Designing a minibinder for a Sebaldella DUF4252 protein

A phenylalanine sits on one of the strands that form the binding site of this target, a DUF4252 domain-containing protein from Sebaldella. The site also includes valines, leucines and methionines, a short polar loop, and a helix carrying both acidic and basic side chains.

Target sequence: MKKILLVFLFMSLAAFSRGTFTDLKWGDNPDAVVGVLGKADEIDGNEMVYNQLKFLDITFDKLFLGFSGNKLVYWGGVSNVNLEEFKGLAYYFRDKYTANFDTVESDSLIVFKSVSKNNTVLFMIDKSTVNNDSFNIVISDMTEDGMKFIDSVAKSRGQ

Starting design, an 89-residue minibinder: MFTLEELKEKMKDEEWALVEESEEGDIVILTFIFKPDGVLDPDLSITVYYNKKTREIKVNVYLNPDLSKEKKIEYYYEIIMAVALLSRN

Here is the predicted structure of the unmutated complex.
């Protein structure tokens, strides 16, 4: 076998360990996430944090993945995107969840929200960052268990 | 879906201060200012429109547009968590 073929195969395996968020599944444990995305840049309580993570041809400035009982239950992230990249994300979530988004414009953000039996998806545009070519998008996806976990953490903080 | 009292309690648990409450018809209008570590931070606020009849919630978010990129990213996290919490069925 040629040396080039072995390097290419190894590079393909490395791609599975980082930058391929779509290989993650709800309920994955942290070790499974590390196997797909590589070592987290930060660990903060129940969250793993990645900086400059590529997902769906978009580079996220920051992306966090939240765990409850060692199971992946939510994620969120921030990216500066152009219109085509934003449409690509919207298309992905519409196809993944057959999502119908409710749109609410607020003072600082335009919020696109879809709540279904299984998931809550938020897309938010920061209006203050809009220019000719780009804007900040803030995105999250949470399971019902993720929503319950966030509720339980809030009660703990109140102590 | 939250009762009005449950909504207020959940926001207090998330380090938000209720600074104004008013009512217009069936809509209760609640203004929360972010209060990290017990100190009001007017760079981030959320106004909640609570329909007493249906228990539906709509939110308006204010984020100071002049914040640094790094500070906006910190507050985006807090906005995600608050909006997700307020989006419960």
């Amino acid at each position: 076998m040629k040396k080039i073929l072995l390097v290419f195969l190894f590079m393909s395996l490395a791609a599975f360990s980082r930058g391929t968020f779509t290989d993650l599944k709800w309920g994955d444990n942290p070790d499974a996430v590390v196997g797909v995305l590589g070592k987290a840049d930060e660990i903060d309580g129940n969250e793993m944090v990645y900086n400059q993570l590529k997902f769906l041809d978009i580079t996220f400035d920051k992306l966090f993945l939240g765990f409850s009982g060692n199971k992946l239950v939510y994620w969120g992230g921030v990216s500066n995107v152009n219109l085509e990249e934003f449409k690509g994300l919207a298309y992905y979530f519409r196809d993944k969840y057959t999502a119908n988004f409710d749109t609410v414009e607020s003072d600082s953000l335009i919020v696109f929200k879809s709540v279904s039996k299984n998931n809550t998806v938020l897309f938010m545009i920061d209006k203050s960052t809009v220019n000719n070519d780009s804007f900040n998008i803030v995105i999250s996806d949470m399971t019902e268990d993720g929503m319950k976990f966030i509720d339980s953490v809030a009660k703990s903080r109140g102590q | 879906m939250f009762t009005l009292e449950e909504l207020k309690e959940k926001m207090k648990d998330e380090e938000w201060a209720l600074v104004e409450e008013s009512e217009e018809g069936d809509i209760v209008i609640l203004t929360f200012i972010f209060k990290p570590d017990g100190v009001l931070d007017p760079d981030l606020s959320i106004t909640v429109y609570y329909n007493k009849k249906t228990r539906e919630i709509k939110v308006n978010v204010y984020l100071n547009p002049d914040l640094s990129k790094e500070k906006k990213i910190e507050y985006y996290y807090e906005i995600i968590m608050a909006v997700a919490l307020l989006s419960r069925n």

All structures and binding outcomes described here are computed rather than measured. At the start, the binder lays its second helix across the target's strands, its fourth strand hydrogen bonds to the target loop from Ser106 to Ser108, and its first helix reaches target Asp151 and Arg157. Each round makes swaps in the working design, the best one so far, and is compared with it.

What is the predicted impact of E14M, I73K and M81R on binding strength? It falls sharply, and the swaps are dropped. In the binder's first helix, Met14 loses the salt bridge that Glu14 makes with target Arg157. In the second helix, Lys73 trades packing against target Lys62 for a salt bridge with target Asp61, which binder Lys69 loses. Binder Arg81 gives up methionine's contact with target Tyr74 and lies near target Arg157. Repulsion between these arginines may contribute, though no swap is tested alone.

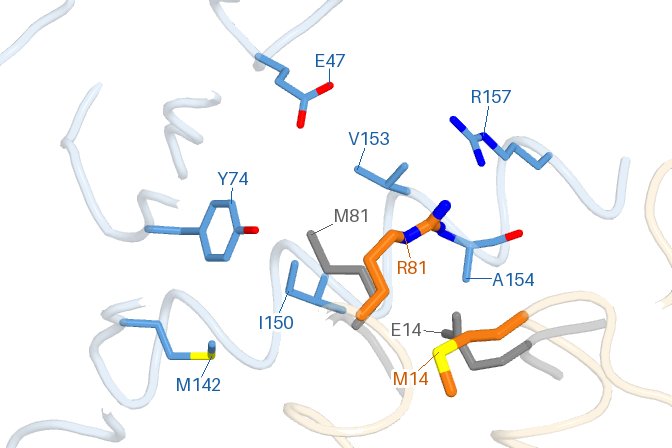
Binder swaps M81R and E14M near target Tyr74, Ile150, Ala154 and Arg157, with old side chains gray, new ones orange and target residues blue. These views use one predicted model apiece and draw its polar contacts as dashes; the text goes by what most predictions agree on, which may be fewer bonds.

Might the variant with L63I, I73R, A84G and R88K be expected to bind more poorly? Yes, much poorer binding is expected, so the starting design stays. Beforehand, binder Leu63 makes a backbone hydrogen bond to target Ser108, while binder Ile73, Ala84 and Arg88 rest against target Lys62, Met142 and Met147, respectively. The variant cannot be placed reliably, so its contacts are unknown. Glycine tends to destabilize helices, which is one possible cause.

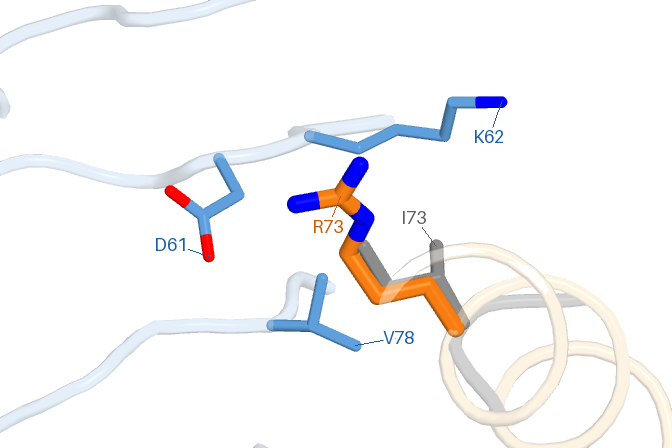
Binder swap I73R with target Asp61, Lys62 and Val78.

Is I80W predicted to strengthen or weaken binding? It is predicted to strengthen it greatly, and it enters the working design. In the binder's second helix, Ile80 reaches only target Val138. Tryptophan keeps that contact, extends to target Phe64, Tyr74, Met142 and Ile150, and hydrogen bonds to target Ser140. As the only swap, it earns the credit. Its broad ring probably fills a hydrophobic hollow that isoleucine leaves partly empty, while the ring NH suits the serine.

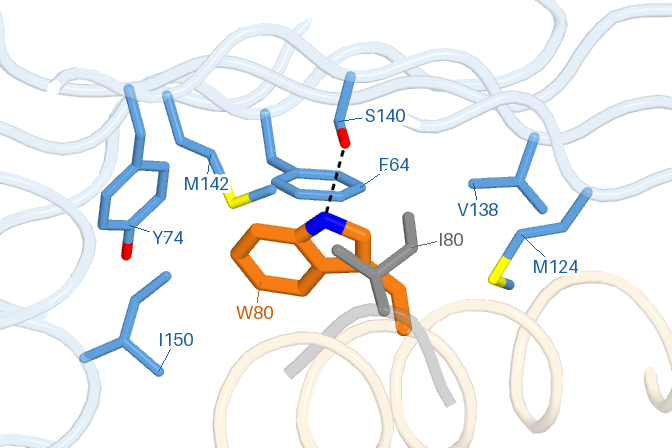
Binder swap I80W among target Phe64, Tyr74, Val138, Ser140, Met142 and Ile150.

How do P65T, I79M and V83T affect computed binding strength? It decreases greatly, and none is kept. Thr65, in a binder loop, presses against target Ser128, and binder Lys72 loses its hydrogen bond to that serine. In the binder's second helix, Met79 adds contact with target Leu109, while Thr83 meets target Met124 as valine does. The lost bond, or a hydroxyl placed against a nonpolar surface, may outweigh the added packing.

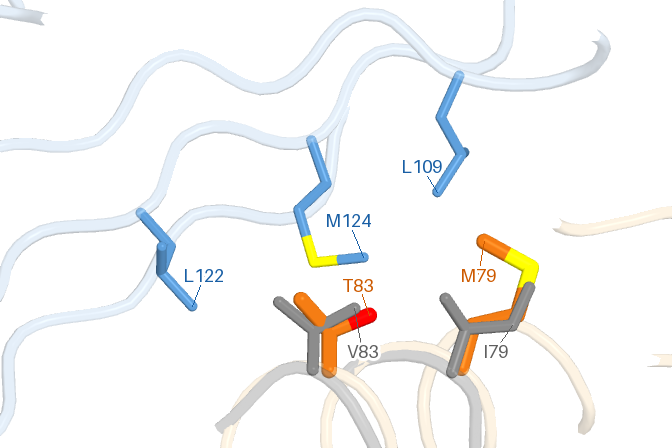
Binder swaps I79M and V83T with target Leu109, Leu122 and Met124.

Should poorer binding be expected from Y62D, K72E, V83L and S87E? Yes, predicted binding is far poorer, and the working design stands. With no dependable model of this complex, only the old contacts offer clues. Binder Lys72 forms a salt bridge with target Asp126, so glutamate there could turn attraction into repulsion. Binder Val83 lies against target Met124, whereas binder Tyr62 and Ser87 only graze the target.

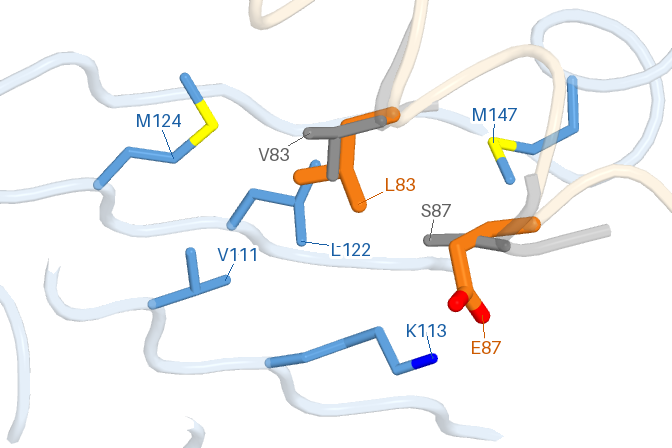
Binder swaps S87E and V83L, laid onto the earlier design's pose, near target Lys113, Leu122, Met124 and Met147.

Are E14K, N60R and K69I predicted to strengthen or weaken binding? They are predicted to weaken it greatly and are discarded. On the binder's fourth strand, Asn60 hydrogen bonds to the side chain and backbone of target Asp107; Arg60 merely touches target Ser106. Binder Ile69 cannot keep lysine's salt bridge with target Asp61. Binder Lys14 gains a hydrogen bond to the backbone of target Gln159, apparently too little to compensate.

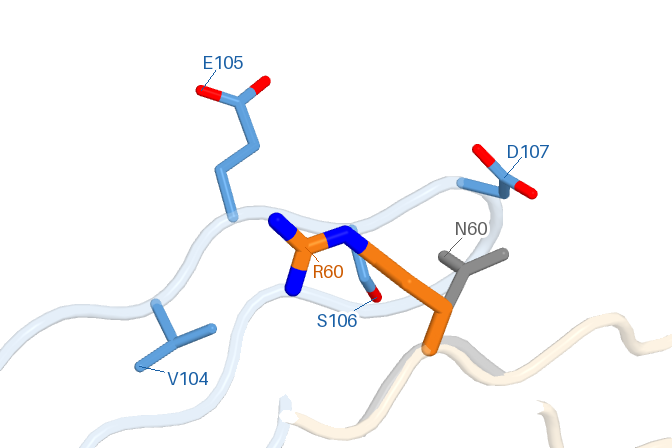
Binder swap N60R beside target Val104, Glu105, Ser106 and Asp107.

What effect do E15L, Y77K, L85I and R88M have on predicted binding strength? It increases, and all four are carried forward. Binder Lys77 replaces tyrosine's hydrogen bond to target Glu47 with a salt bridge and still lies against target Phe64, a setting suited to a charged tip on a hydrocarbon stem. Binder Leu15 and Met88 give up salt bridges but keep their packing, the first against target Arg157 and the second against target Met147 and Lys148. Binder Ile85 stays against target Ile150 and Asp151. The gain belongs to the group as a whole.

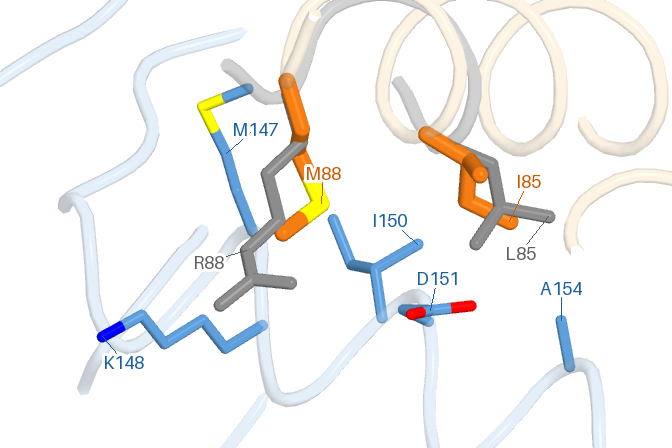
Binder swaps R88M and L85I with target Met147, Lys148, Ile150, Asp151 and Ala154.

Might E9R, K10H, K72Y and I73V be expected to give poorer binding? Yes, much poorer binding is expected, and they are set aside. Binder Tyr72 only brushes target Asp126 and Ser128, losing lysine's salt bridge and hydrogen bond. In the first helix, His10 reduces a salt bridge with target Asp151 to a hydrogen bond, and Arg9 finds no lasting partner. Binder Val73 keeps isoleucine's contacts, so the lost charge pairs seem the likelier cause.

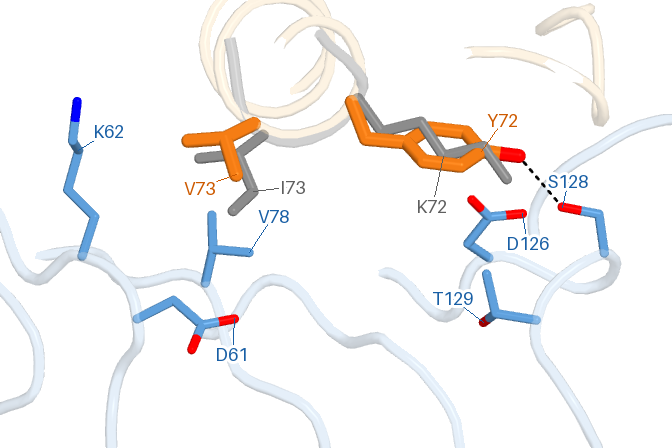
Binder swaps I73V and K72Y with target Lys62, Val78, Asp126 and Ser128.

Is the variant with E14A, Y76F, M81L and M88Q predicted to bind more strongly or more weakly? The prediction is weaker binding, so it is not adopted. Binder Phe76 retains most of tyrosine's packing but lacks the hydroxyl for hydrogen bonds to target Asp126 and Asn136, a plausible cost. Binder Gln88 trades packing for hydrogen bonds to target Met147 and Asp151. Binder Leu81 keeps methionine's partners, and the backbone of binder Ala14 bonds to target Arg157.

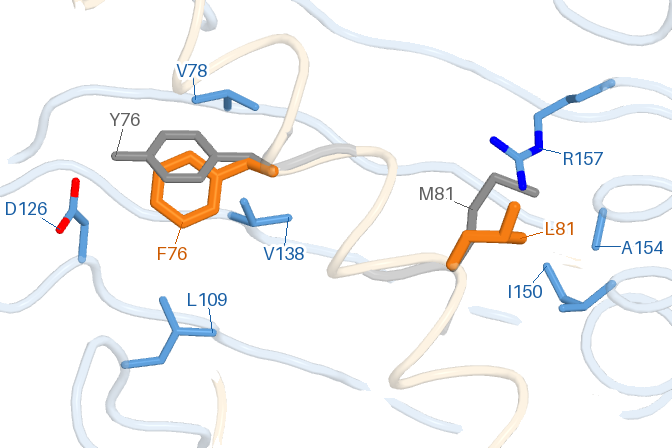
Binder swaps Y76F and M81L with target Val78, Asp126, Val138, Ile150 and Arg157.

What is the impact of E14R, K77F and W80I on modelled binding strength? It drops steeply, and the working design is unchanged. Binder Ile80 reaches only target Leu122 and Val138, surrendering tryptophan's broad contact and its bond to target Ser140. Binder Phe77 loses the salt bridge to target Glu47, while binder Arg14 gains one to target Asp151. Given the effect of I80W alone, reversing it probably explains much of the fall.

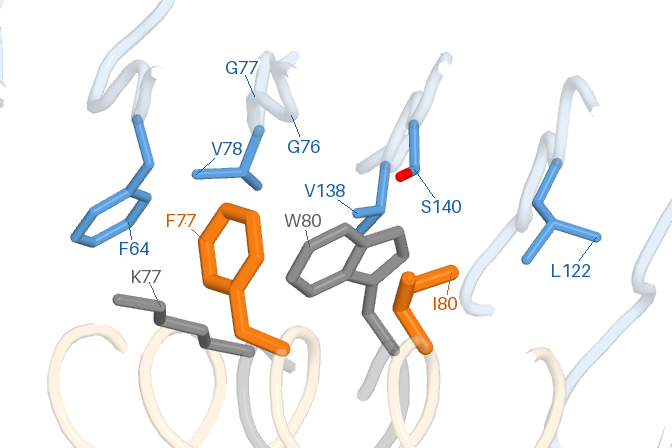
Binder swaps W80I and K77F with target Phe64, Leu122, Val138 and Ser140.

Would K12Y, P65T and S87I be expected to make binding poorer? Yes, far poorer by prediction, and none is retained. Binder position 12 has no stable target contact before or after, and binder Ile87 gains contact with target Lys113 and Leu122. Binder Thr65 again meets target Ser128, while binder Lys72 loses its links to both that serine and target Asp126. Both rounds with P65T fare badly and disturb this lysine, suggesting that the threonine interferes with it.

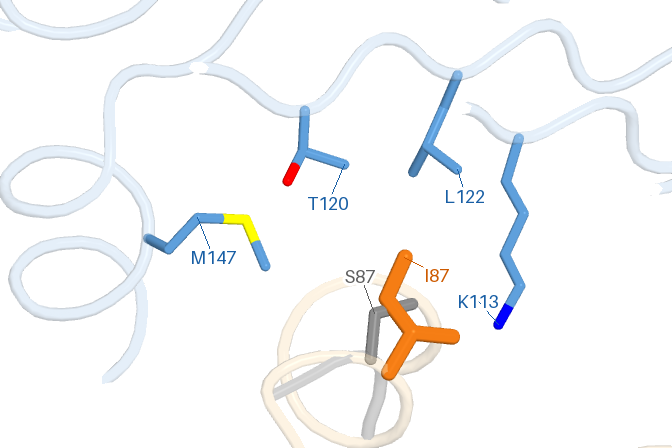
Binder swap S87I with target Lys113, Thr120, Leu122 and Met147.

Is S87H predicted to strengthen or weaken binding? It is predicted to weaken it, so serine stays. Near the end of the binder's second helix, Ser87 lightly touches target Lys113 and Met147. Histidine sits more firmly against the lysine, but binder Val83 loses contact with target Leu122, and binder Met88 with target Lys148. The larger side chain may unsettle its neighbors.

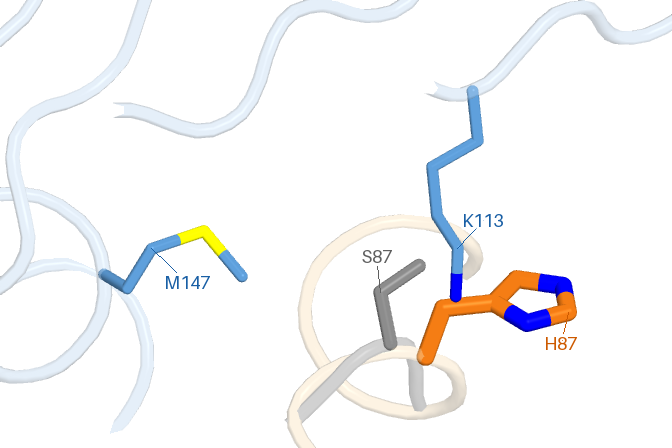
Binder swap S87H with target Lys113 and Met147.

How does predicted binding strength respond to K72W, K77F, I79M and I85D? It decreases greatly, and these second-helix swaps are dropped. The variant has no trustworthy placement, so any explanation is tentative. It removes the lysines that pair with target Asp126 and Glu47, and changes the residue facing target Met124. It also puts an acid where binder Ile85 meets the target's nonpolar Ile150 and acidic Asp151.

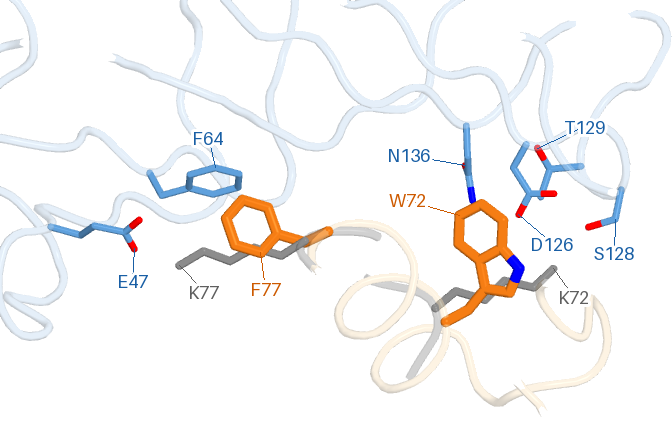
Binder swaps K72W and K77F, laid onto the earlier design's pose, with target Glu47, Phe64, Asp126 and Ser128.

Might the D37G variant be expected to bind more poorly? No; predicted binding is similar, and the working design keeps Asp37. Neither residue at this binder loop position makes lasting contact with the target, which fits the lack of change.

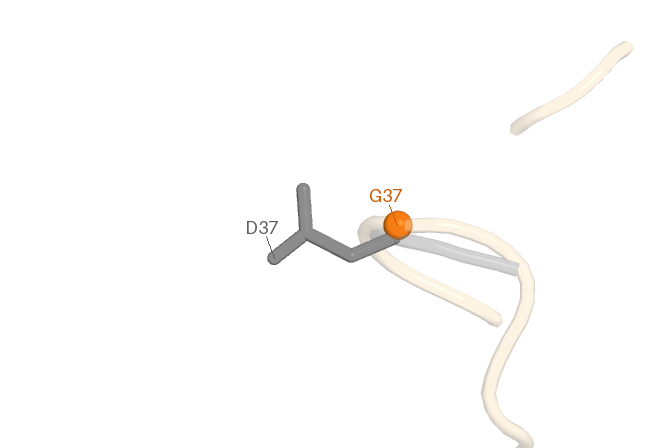
Binder swap D37G, with no target residue close enough to be drawn.

Are E9Y, E14P and E78Y predicted to strengthen or weaken binding? Neither; predicted binding stays about the same, and they are not kept. In the binder's first helix, Tyr9 settles against target Lys155, and Pro14 against target Arg157 and Gly158. Binder Tyr78 loses glutamate's salt bridge to that arginine, but binder Asp13 gains one. Binder Lys72 also loses its salt bridge with target Asp126. Gains and losses may roughly cancel.

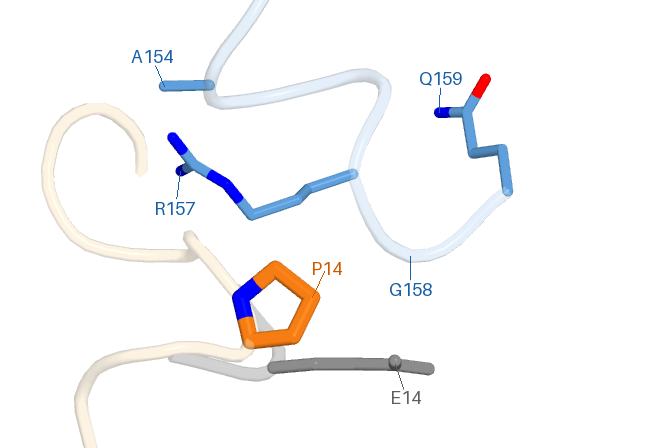
Binder swap E14P with target Ala154, Arg157, Gly158 and Gln159.

What is the predicted impact of E14L, W16Y and V61I on binding strength? It increases, and the swaps join the working design. On the binder's fourth strand, Ile61 keeps valine's backbone pairing with target Ser108 and its contact with target Leu109, while another backbone hydrogen bond shifts from target Ser108 to Ser106. Binder Leu14 only skims the target, and binder Tyr16, like the tryptophan before it, has no regular partner there. Binder Asp13 and Ser87 gain contact with target Ala154 and Lys113, respectively. These small shifts do not clearly explain the gain.

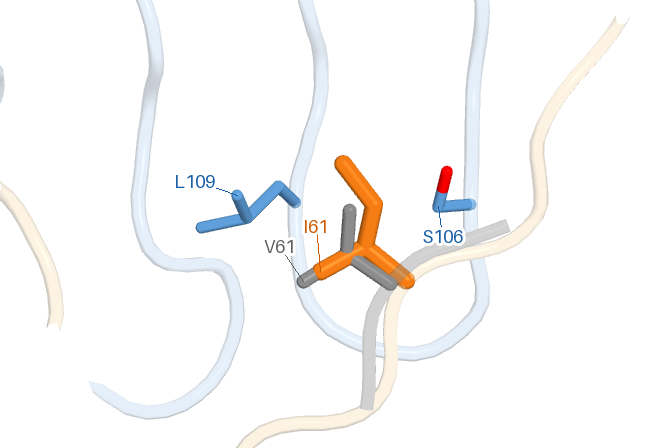
Binder swap V61I with target Ser106 and Leu109.

This working design is the best overall, with predicted binding far stronger than at the start. It carries E14L, E15L, W16Y, V61I, Y77K, I80W, L85I and R88M, and its interface is modelled with confidence.

Final sequence: MFTLEELKEKMKDLLYALVEESEEGDIVILTFIFKPDGVLDPDLSITVYYNKKTREIKVNIYLNPDLSKEKKIEYYKEIWMAVAILSMN

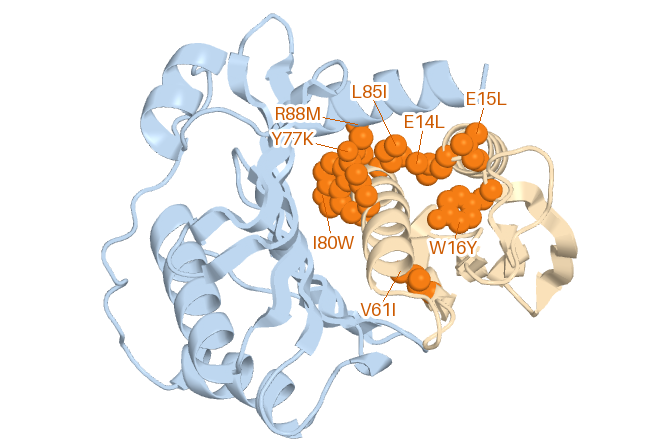
The whole final complex, with the target pale blue, the binder pale orange and side chains that differ from the start as orange spheres.

Above all, the predictions favor tryptophan at binder position 80, spanning the hydrophobic surface around target Phe64 and bonding to target Ser140. It is the only swap shown to help on its own. Around it, the best design has nonpolar side chains at binder positions 73, 79, 81, 83, 84, 85 and 88, and a small serine at 87.

The evidence for polar partners comes from grouped swaps and is less certain. It favors binder Tyr76 with its hydroxyl, and lysines at binder positions 10, 69, 72 and 77, facing target Asp151, Asp61, Asp126 and Glu47, respectively. Binder Asn60 and the backbone at 61 and 63 hold the target's polar loop. The predictions argue against shrinking binder Trp80 or enlarging binder Ser87 and, more tentatively, against removing those lysines, placing threonine at binder position 65, or setting like charges beside target Asp151 and Arg157.